# Side-chain swaps in a nanobody against ClpS

The target was the ATP-dependent Clp protease adaptor ClpS from Chitinophagales.

Target sequence: METEVLPIEKVAGPDTTGGARVILFNDDYHTFDEVIYQLILAINCSYKVGEKMAQTVHTEGKCLVYVGPMEECLSVSAILEEIDLKTQIDFD

Starting nanobody, numbered sequentially rather than by an antibody scheme: QVKLEESGGGSVQAGGSLRLSCAASGHFFRIIFGGWFRQVPGKEREGVARIDASRGRTWYADSVRDRFTISQDNAKNTVYLQMNSLKLEDTAIYYCTLLVPLEDDPDDAYIVWGQGTQVTVSS

Predicted complex (target, then binder):
């Protein structure tokens, strides 16, 4: 199973495989910079990409932030949830 | 080209205190976030504390809440971690981090990491 739908398409090529996805949900507690900083730590994106994801979370209520093997998604989710951001891992 | 100089580490008995400092120098105009991480060799790096002084917001890991205090001195471009009531499990390498704007694109930013300073707590 392969997916190319990632906010950072230039970083994750078409060969990115795995059955799991990490979804980040909106909350009313964290500032944009707090969310962006944690995204950089979790998925190694640029600040501008993290800002776009945070904006999507704000406007649409959630954002797909990572696609990959389950072990990687668990790590990303753990890093995001360190500051009580809300995530979900979807898998096939 | 922001550079971080960490200091204040060392050895201390359990129950004691240390104050870590992280001084930033180079071509930058502000700190967006300051933070501290720690790592025990062979384990994952973990967050300890973060500060956004402009918004008056801080964050602490549960394991250090009420014992550690992060602060920032804008005049000195320095972020501090005051560590009180130290425990054996606080022994680790401590890393300063800063989120700072890029020189040539102030709408973008990056994380700068310190080289680490050892903190050792003994009984």

However plausible, the structures and binding effects reported here were computed, not measured.

## Trial 1: glutamate in place of Ile111

Incorporating glutamate in place of Ile111, in the nanobody's CDR3, was predicted to reduce affinity sharply. The isoleucine had rested against the target's helical residues Tyr37, Ile40 and Leu41, whereas the variant could not be placed reliably. Burying a charge against this hydrophobic patch was probably too costly.

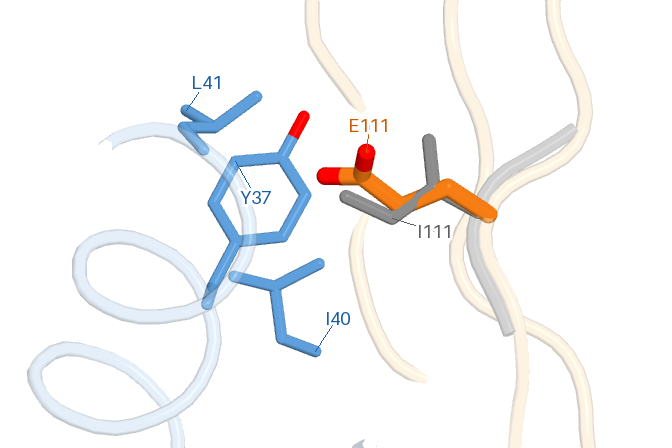
Glutamate (orange) in place of Ile111 (gray), with target residues Tyr37, Ile40 and Leu41 (blue). Here and below, any dashes link polar atoms that lie close in one sampled model; a bond that most other predictions lack is treated as absent in the text.

## Trial 2: arginine in place of Phe33

All told, the variant with arginine in place of CDR1 residue Phe33 was predicted to bind far more weakly. The phenylalanine had lain against the target's Glu34 and Tyr37, and arginine left the binding mode uncertain. Despite the acidic neighbors, the site seemed to need a nonpolar side chain.

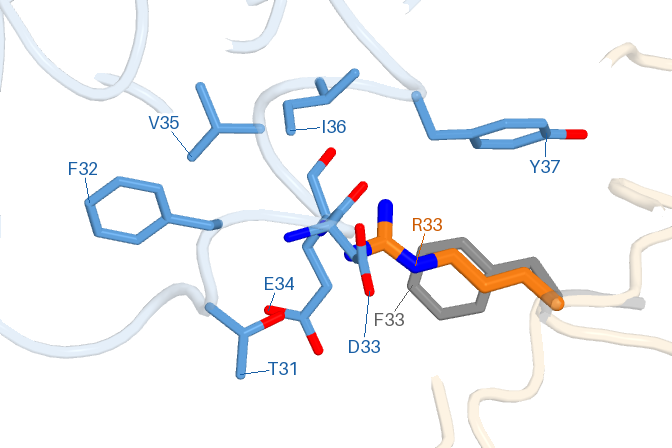
Arginine in place of Phe33, beside target residues Thr31 through Tyr37.

## Trial 3: glycine in place of Arg55

Glycine in place of Arg55, in CDR2, was favorable for predicted binding and was carried forward. The arginine had touched the target's Thr31 and formed a salt bridge with Asp33, while glycine made no lasting contact. The contacts did not explain the gain, though glycine may have eased the loop's conformation.

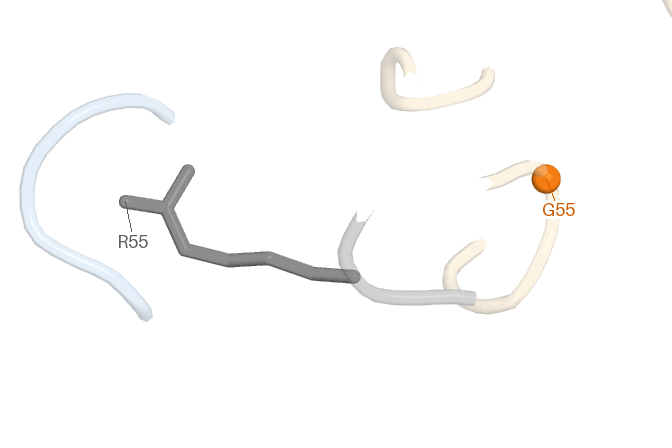
Glycine in place of Arg55, with no target residue near enough to be drawn.

## Trial 4: valine in place of Phe33, leucine in place of Ile111

Valine in place of Phe33, together with leucine in place of Ile111, appeared detrimental to modelled binding relative to the best design so far. Valine kept contact with the target's Tyr37 but met Asp33 instead of Glu34. Leucine also kept Tyr37 but lost Ile40 and Leu41. Poorer hydrophobic coverage may have mattered, but this trial could not separate the swaps.

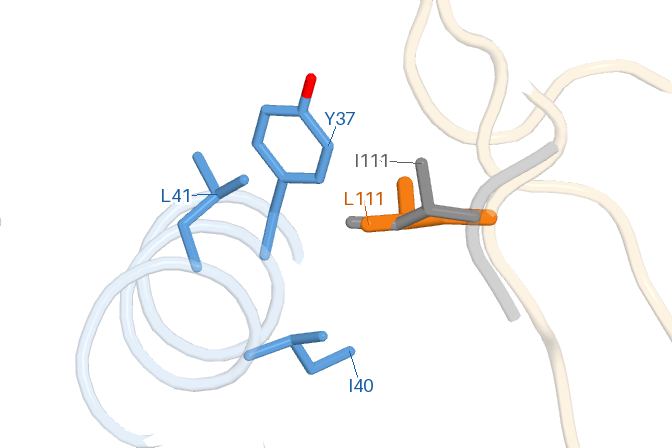
Leucine in place of Ile111 in the double variant, with target residues Tyr37, Ile40 and Leu41.

## Trial 5: leucine in place of Ile111

On its own, leucine in place of Ile111 appeared to impair predicted binding. It reached the same target residues as isoleucine (Tyr37, Ile40 and Leu41), so any difference presumably lay in finer details of shape. Because leucine alone was harmful, the previous loss could not be assigned to valine.

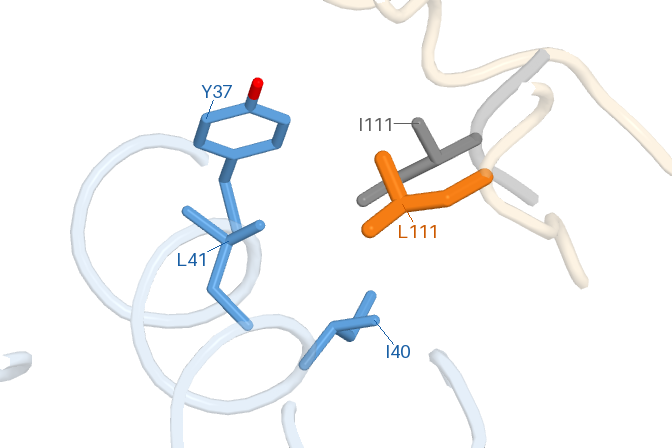
Leucine alone in place of Ile111, with target residues Tyr37, Ile40 and Leu41.

## Trial 6: threonine in place of Arg50

Threonine in place of Arg50, in CDR2, was a probable and severe impairment to computed binding. In the best design so far, the arginine leaned on the target's Tyr37. Threonine gave no dependable complex, perhaps because it was too short to fill that space.

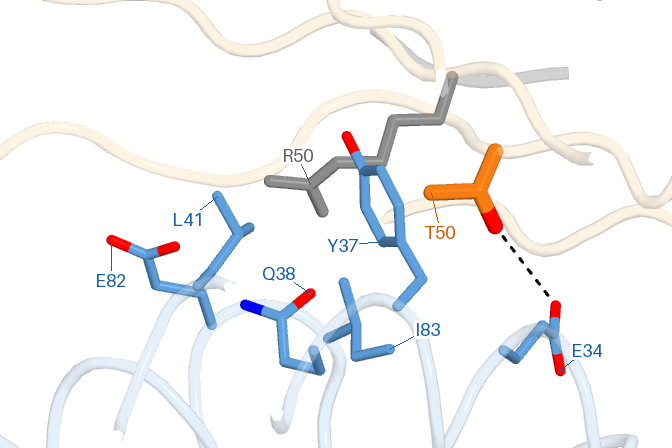
Threonine in place of Arg50, with target residues including Glu34, Tyr37, Glu82 and Ile83.

## Trial 7: arginine in place of Trp59

Incorporating arginine in place of CDR2 residue Trp59 was expected to reduce affinity. The tryptophan had covered the target's Glu82 and Ile83. Arginine still touched Ile83, hydrogen-bonded to its backbone and to His30, and formed salt bridges with Glu34 and Asp84; the nanobody's Arg50 also reached Ile83. These gains apparently did not replace a broad aromatic surface, possibly because charged groups must shed water to pair.

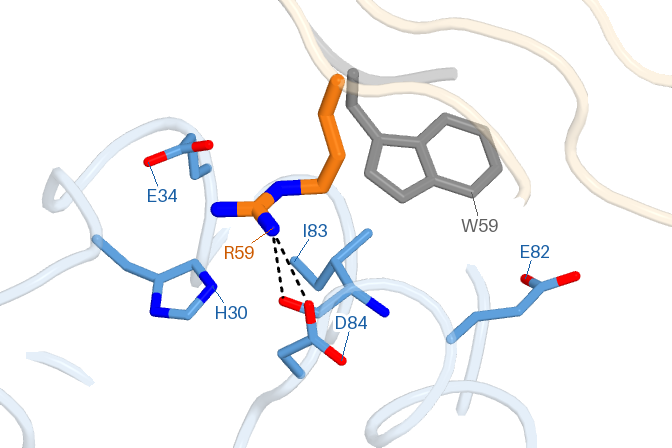
Arginine in place of Trp59, with target residues His30, Glu34, Glu82, Ile83 and Asp84.

## Trial 8: tyrosine in place of Asp108

Overall, the variant with tyrosine in place of Asp108, in CDR3, bound much more weakly in the predictions. The aspartate had sat against the target's Lys48 and hydrogen-bonded to its backbone. With tyrosine, no clear binding mode emerged, suggesting that a bulky, neutral ring did not suit this spot.

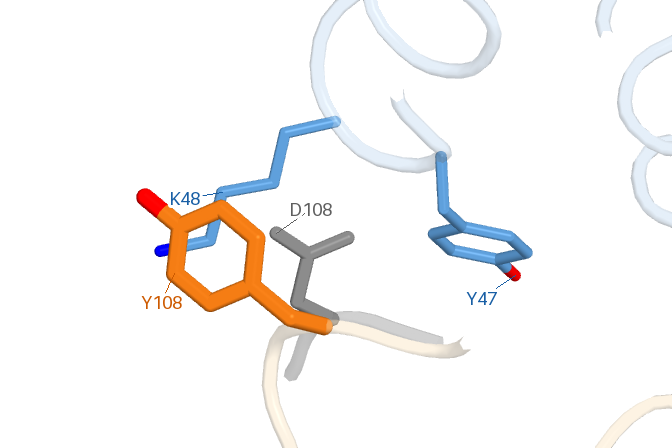
Tyrosine in place of Asp108, with target residues Tyr47 and Lys48.

## Trial 9: glutamine in place of Asp108

Glutamine in place of Asp108 was strongly unfavorable for predicted binding. Although it can form hydrogen bonds, it too left the complex poorly defined. Both replacements were longer than aspartate and uncharged, so a short acid probably fitted best beside the target's Lys48.

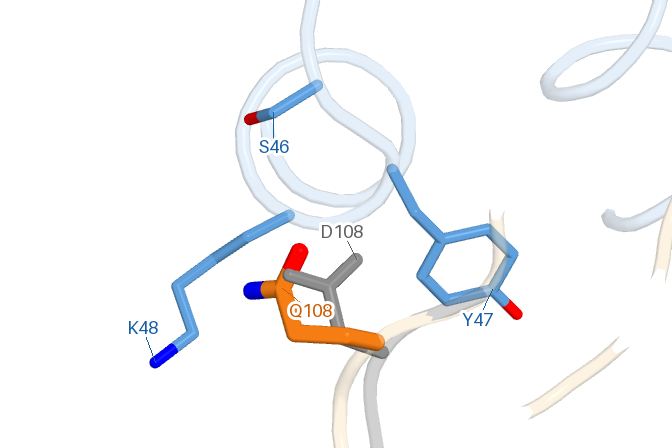
Glutamine in place of Asp108, with target residues Ser46, Tyr47 and Lys48.

## Trial 10: histidine in place of Arg50

Histidine in place of Arg50 appeared beneficial to modelled binding and joined Gly55 in the best design so far. Where arginine had met the target's Tyr37, histidine lay against Glu34 and Ile83 and hydrogen-bonded to Glu34. The nanobody's Leu99 meanwhile lost contact with Tyr37. A compact polar ring may have fitted better than arginine while offering reach that threonine lacked.

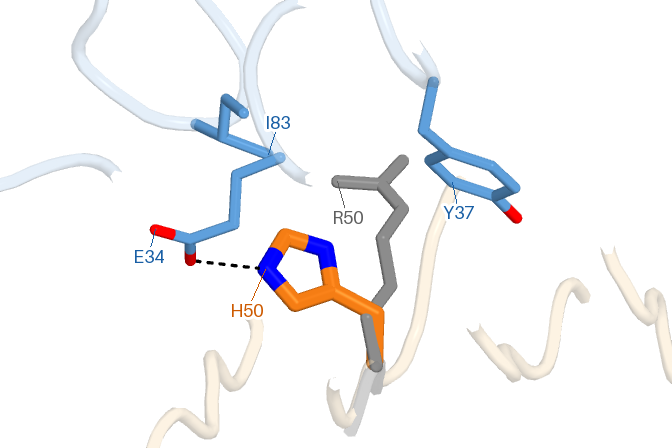
Histidine in place of Arg50, with target residues Glu34, Tyr37 and Ile83.

## Trial 11: proline in place of Tyr110

Proline in place of CDR3 residue Tyr110 appeared to impair predicted binding severely. The tyrosine had made no persistent target contact, yet the variant had no trustworthy placement. Proline restricts the backbone and may have distorted the loop between the nanobody's Ala109 and Ile111, both interface residues.

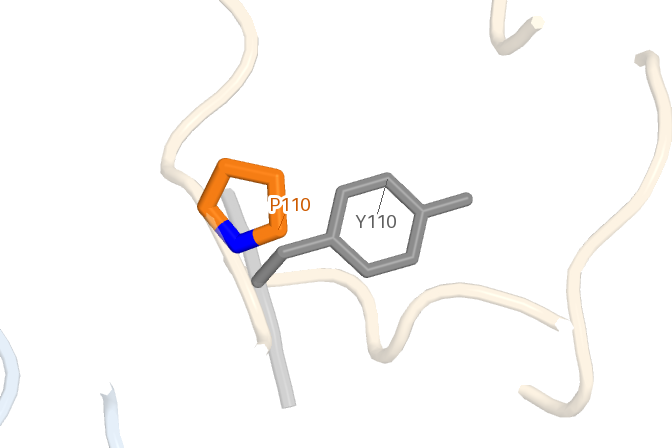
Proline in place of Tyr110, with no target residue within drawing range.

## Trial 12: isoleucine in place of Leu99

Isoleucine in place of Leu99, in CDR3, was a probable impairment to computed binding. It kept leucine's contact with the target's Tyr47 and added Tyr37, as did the nanobody's Thr97. Nanobody residues Arg45 and Asp52 gained hydrogen bonds to the target's Leu41 backbone and Thr31, respectively. However, Asp108 lost its bonds to the backbone of the target's Tyr47 and Lys48, and Ile111 came away from Leu41. Branching nearer the backbone may have shifted CDR3.

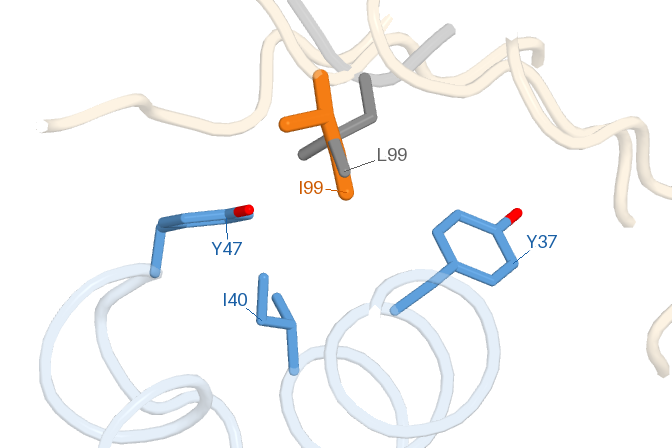
Isoleucine in place of Leu99, with target residues Tyr37, Ile40 and Tyr47.

## Trial 13: histidine in place of Phe33

Incorporating histidine in place of Phe33 was predicted to lower affinity greatly. Of phenylalanine's target partners, it retained Glu34 and Tyr37 but not Asp33. The nanobody's His50 gained Tyr37 but lost Ile83 and its hydrogen bond to Glu34, and Asp108 lost a bond to the target's Tyr47 backbone. As with arginine, polarity seemed poorly tolerated here, even in a ring.

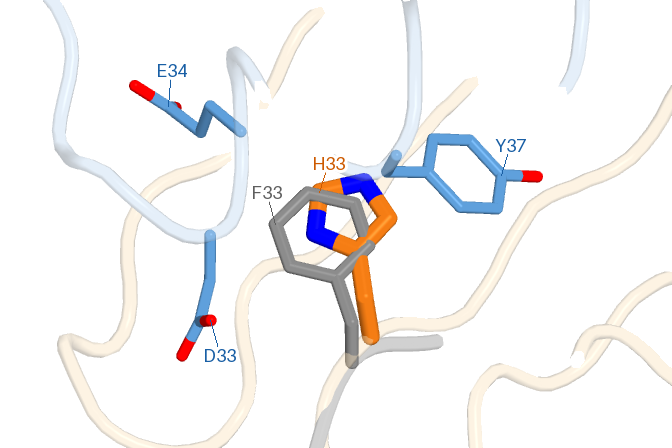
Histidine in place of Phe33, with target residues Asp33, Glu34 and Tyr37.

## Trial 14: methionine in place of Phe33

Taken as a whole, the variant with methionine in place of Phe33 was expected to bind more strongly, and it became the best design so far. Methionine kept the contacts with the target's Asp33, Glu34 and Tyr37. Nanobody residues Ile32, His50 and Arg57 gained contacts with Asp33, Tyr37 and Tyr29, respectively. A flexible, nonpolar chain probably let its neighbors settle closer.

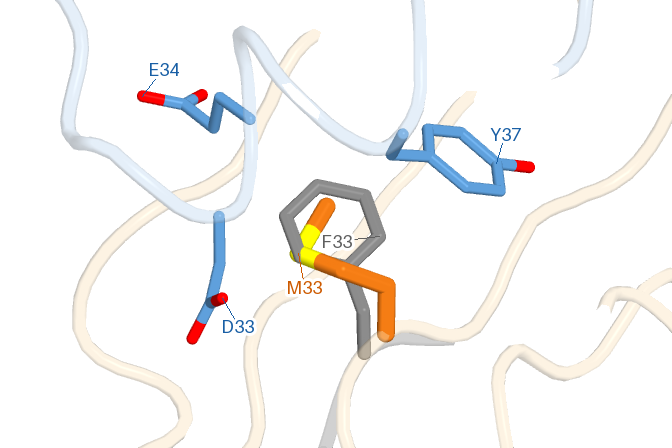
Methionine in place of Phe33, with target residues Asp33, Glu34 and Tyr37.

## Trial 15: threonine in place of Asp107, isoleucine in place of Ala109

Threonine in place of Asp107 with isoleucine in place of Ala109, both in CDR3, was highly unfavorable for predicted binding. Aspartate had grazed the target's Tyr47 and Lys48, and threonine brushed only Lys48. Isoleucine, like alanine, rested on Tyr47. The nanobody's Asp108 lost its bond to the Lys48 backbone, while His50 and Arg57 lost packing against Glu34 and Tyr29, respectively. Either added bulk or lost charge could have been responsible.

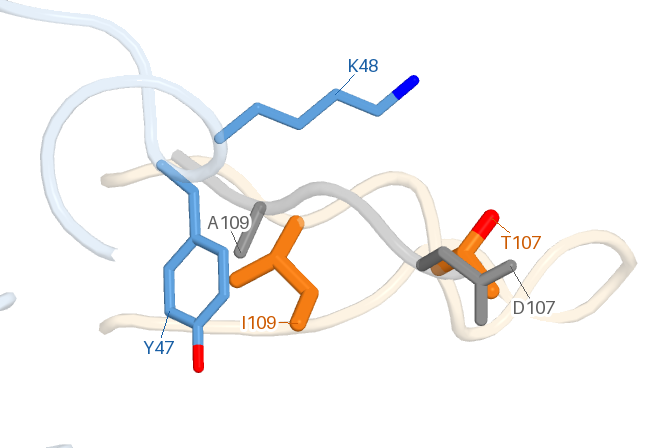
Threonine in place of Asp107 and isoleucine in place of Ala109, with target residues Tyr47 and Lys48.

## Trial 16: asparagine in place of Thr97, phenylalanine in place of Leu99

Asparagine in place of Thr97 with phenylalanine in place of Leu99, both in CDR3, appeared beneficial to modelled binding, and both were kept. Asparagine preserved threonine's hydrogen bond to the target's Tyr37 and also pressed against it. Phenylalanine added Ile40 to leucine's contacts with Tyr37 and Tyr47. The nanobody's Gly34 backbone and His50 gained hydrogen bonds to Tyr37.

Fuller enclosure of Tyr37 plausibly outweighed the costs: His50 left the target's Glu34, Met33 left Asp33, and the nanobody's Glu44 approached the like-charged Glu71. Neither swap was tested alone.

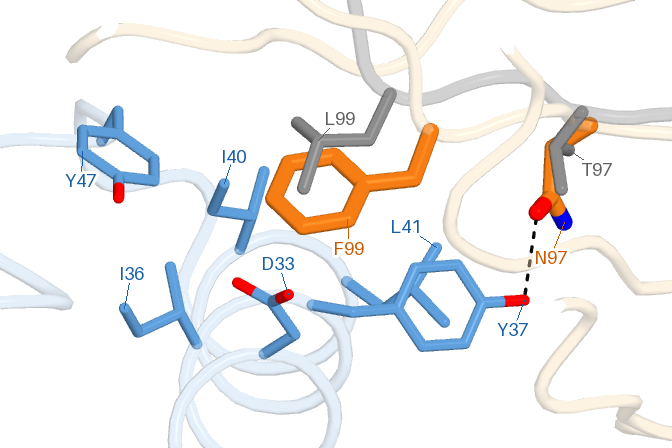
Asparagine in place of Thr97 and phenylalanine in place of Leu99, with target residues including Tyr37, Ile40 and Tyr47.

## The resulting design

The best design overall carried Met33, His50, Gly55, Asn97 and Phe99. It was predicted to bind far better than the starting nanobody, with a confidently modelled interface.

Final sequence: QVKLEESGGGSVQAGGSLRLSCAASGHFFRIIMGGWFRQVPGKEREGVAHIDASGGRTWYADSVRDRFTISQDNAKNTVYLQMNSLKLEDTAIYYCNLFVPLEDDPDDAYIVWGQGTQVTVSS

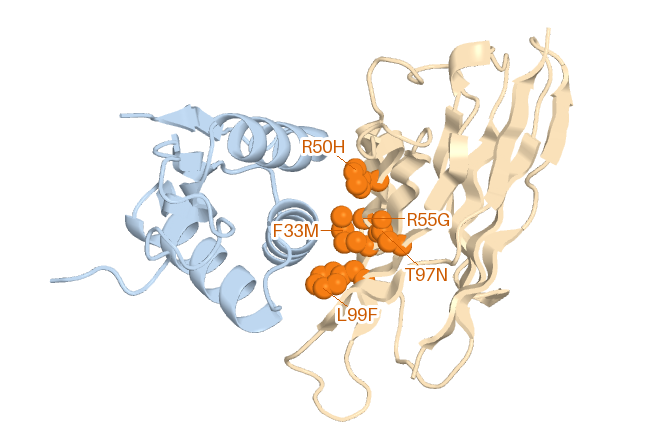
The final complex, with the target in pale blue, the nanobody in pale orange and the changed side chains as orange spheres.

## What the predictions favored against ClpS

The predictions favored covering the target's Tyr37, Ile40, Leu41 and Tyr47 with well-fitted hydrophobic side chains. On the nanobody, these were methionine at 33, isoleucine at 111 and phenylalanine at 99 (tested only alongside Asn97), supported by Ala109 and the unvaried framework residues Phe37 and Trp113. The target's Tyr37 also took hydrogen bonds from His50, Asn97 and the CDR1 backbone.

Around this core, the models preferred histidine at 50 and tryptophan at 59 against the target's Ile83, a short acid at 108 near Tyr47 and Lys48, and glycine at 55. The nanobody's Arg57, never varied, formed a salt bridge with the target's Glu34.

The predictions disfavored charged or polar side chains at 33, glutamate or even leucine at 111, isoleucine at 99, threonine at 50, longer neutral residues at 108, proline at 110, and Thr107 combined with Ile109. Although the target face was acidic, arginine was not the preferred residue at 33, 50, 55 or 59, so fit appeared to matter more than added charge pairing.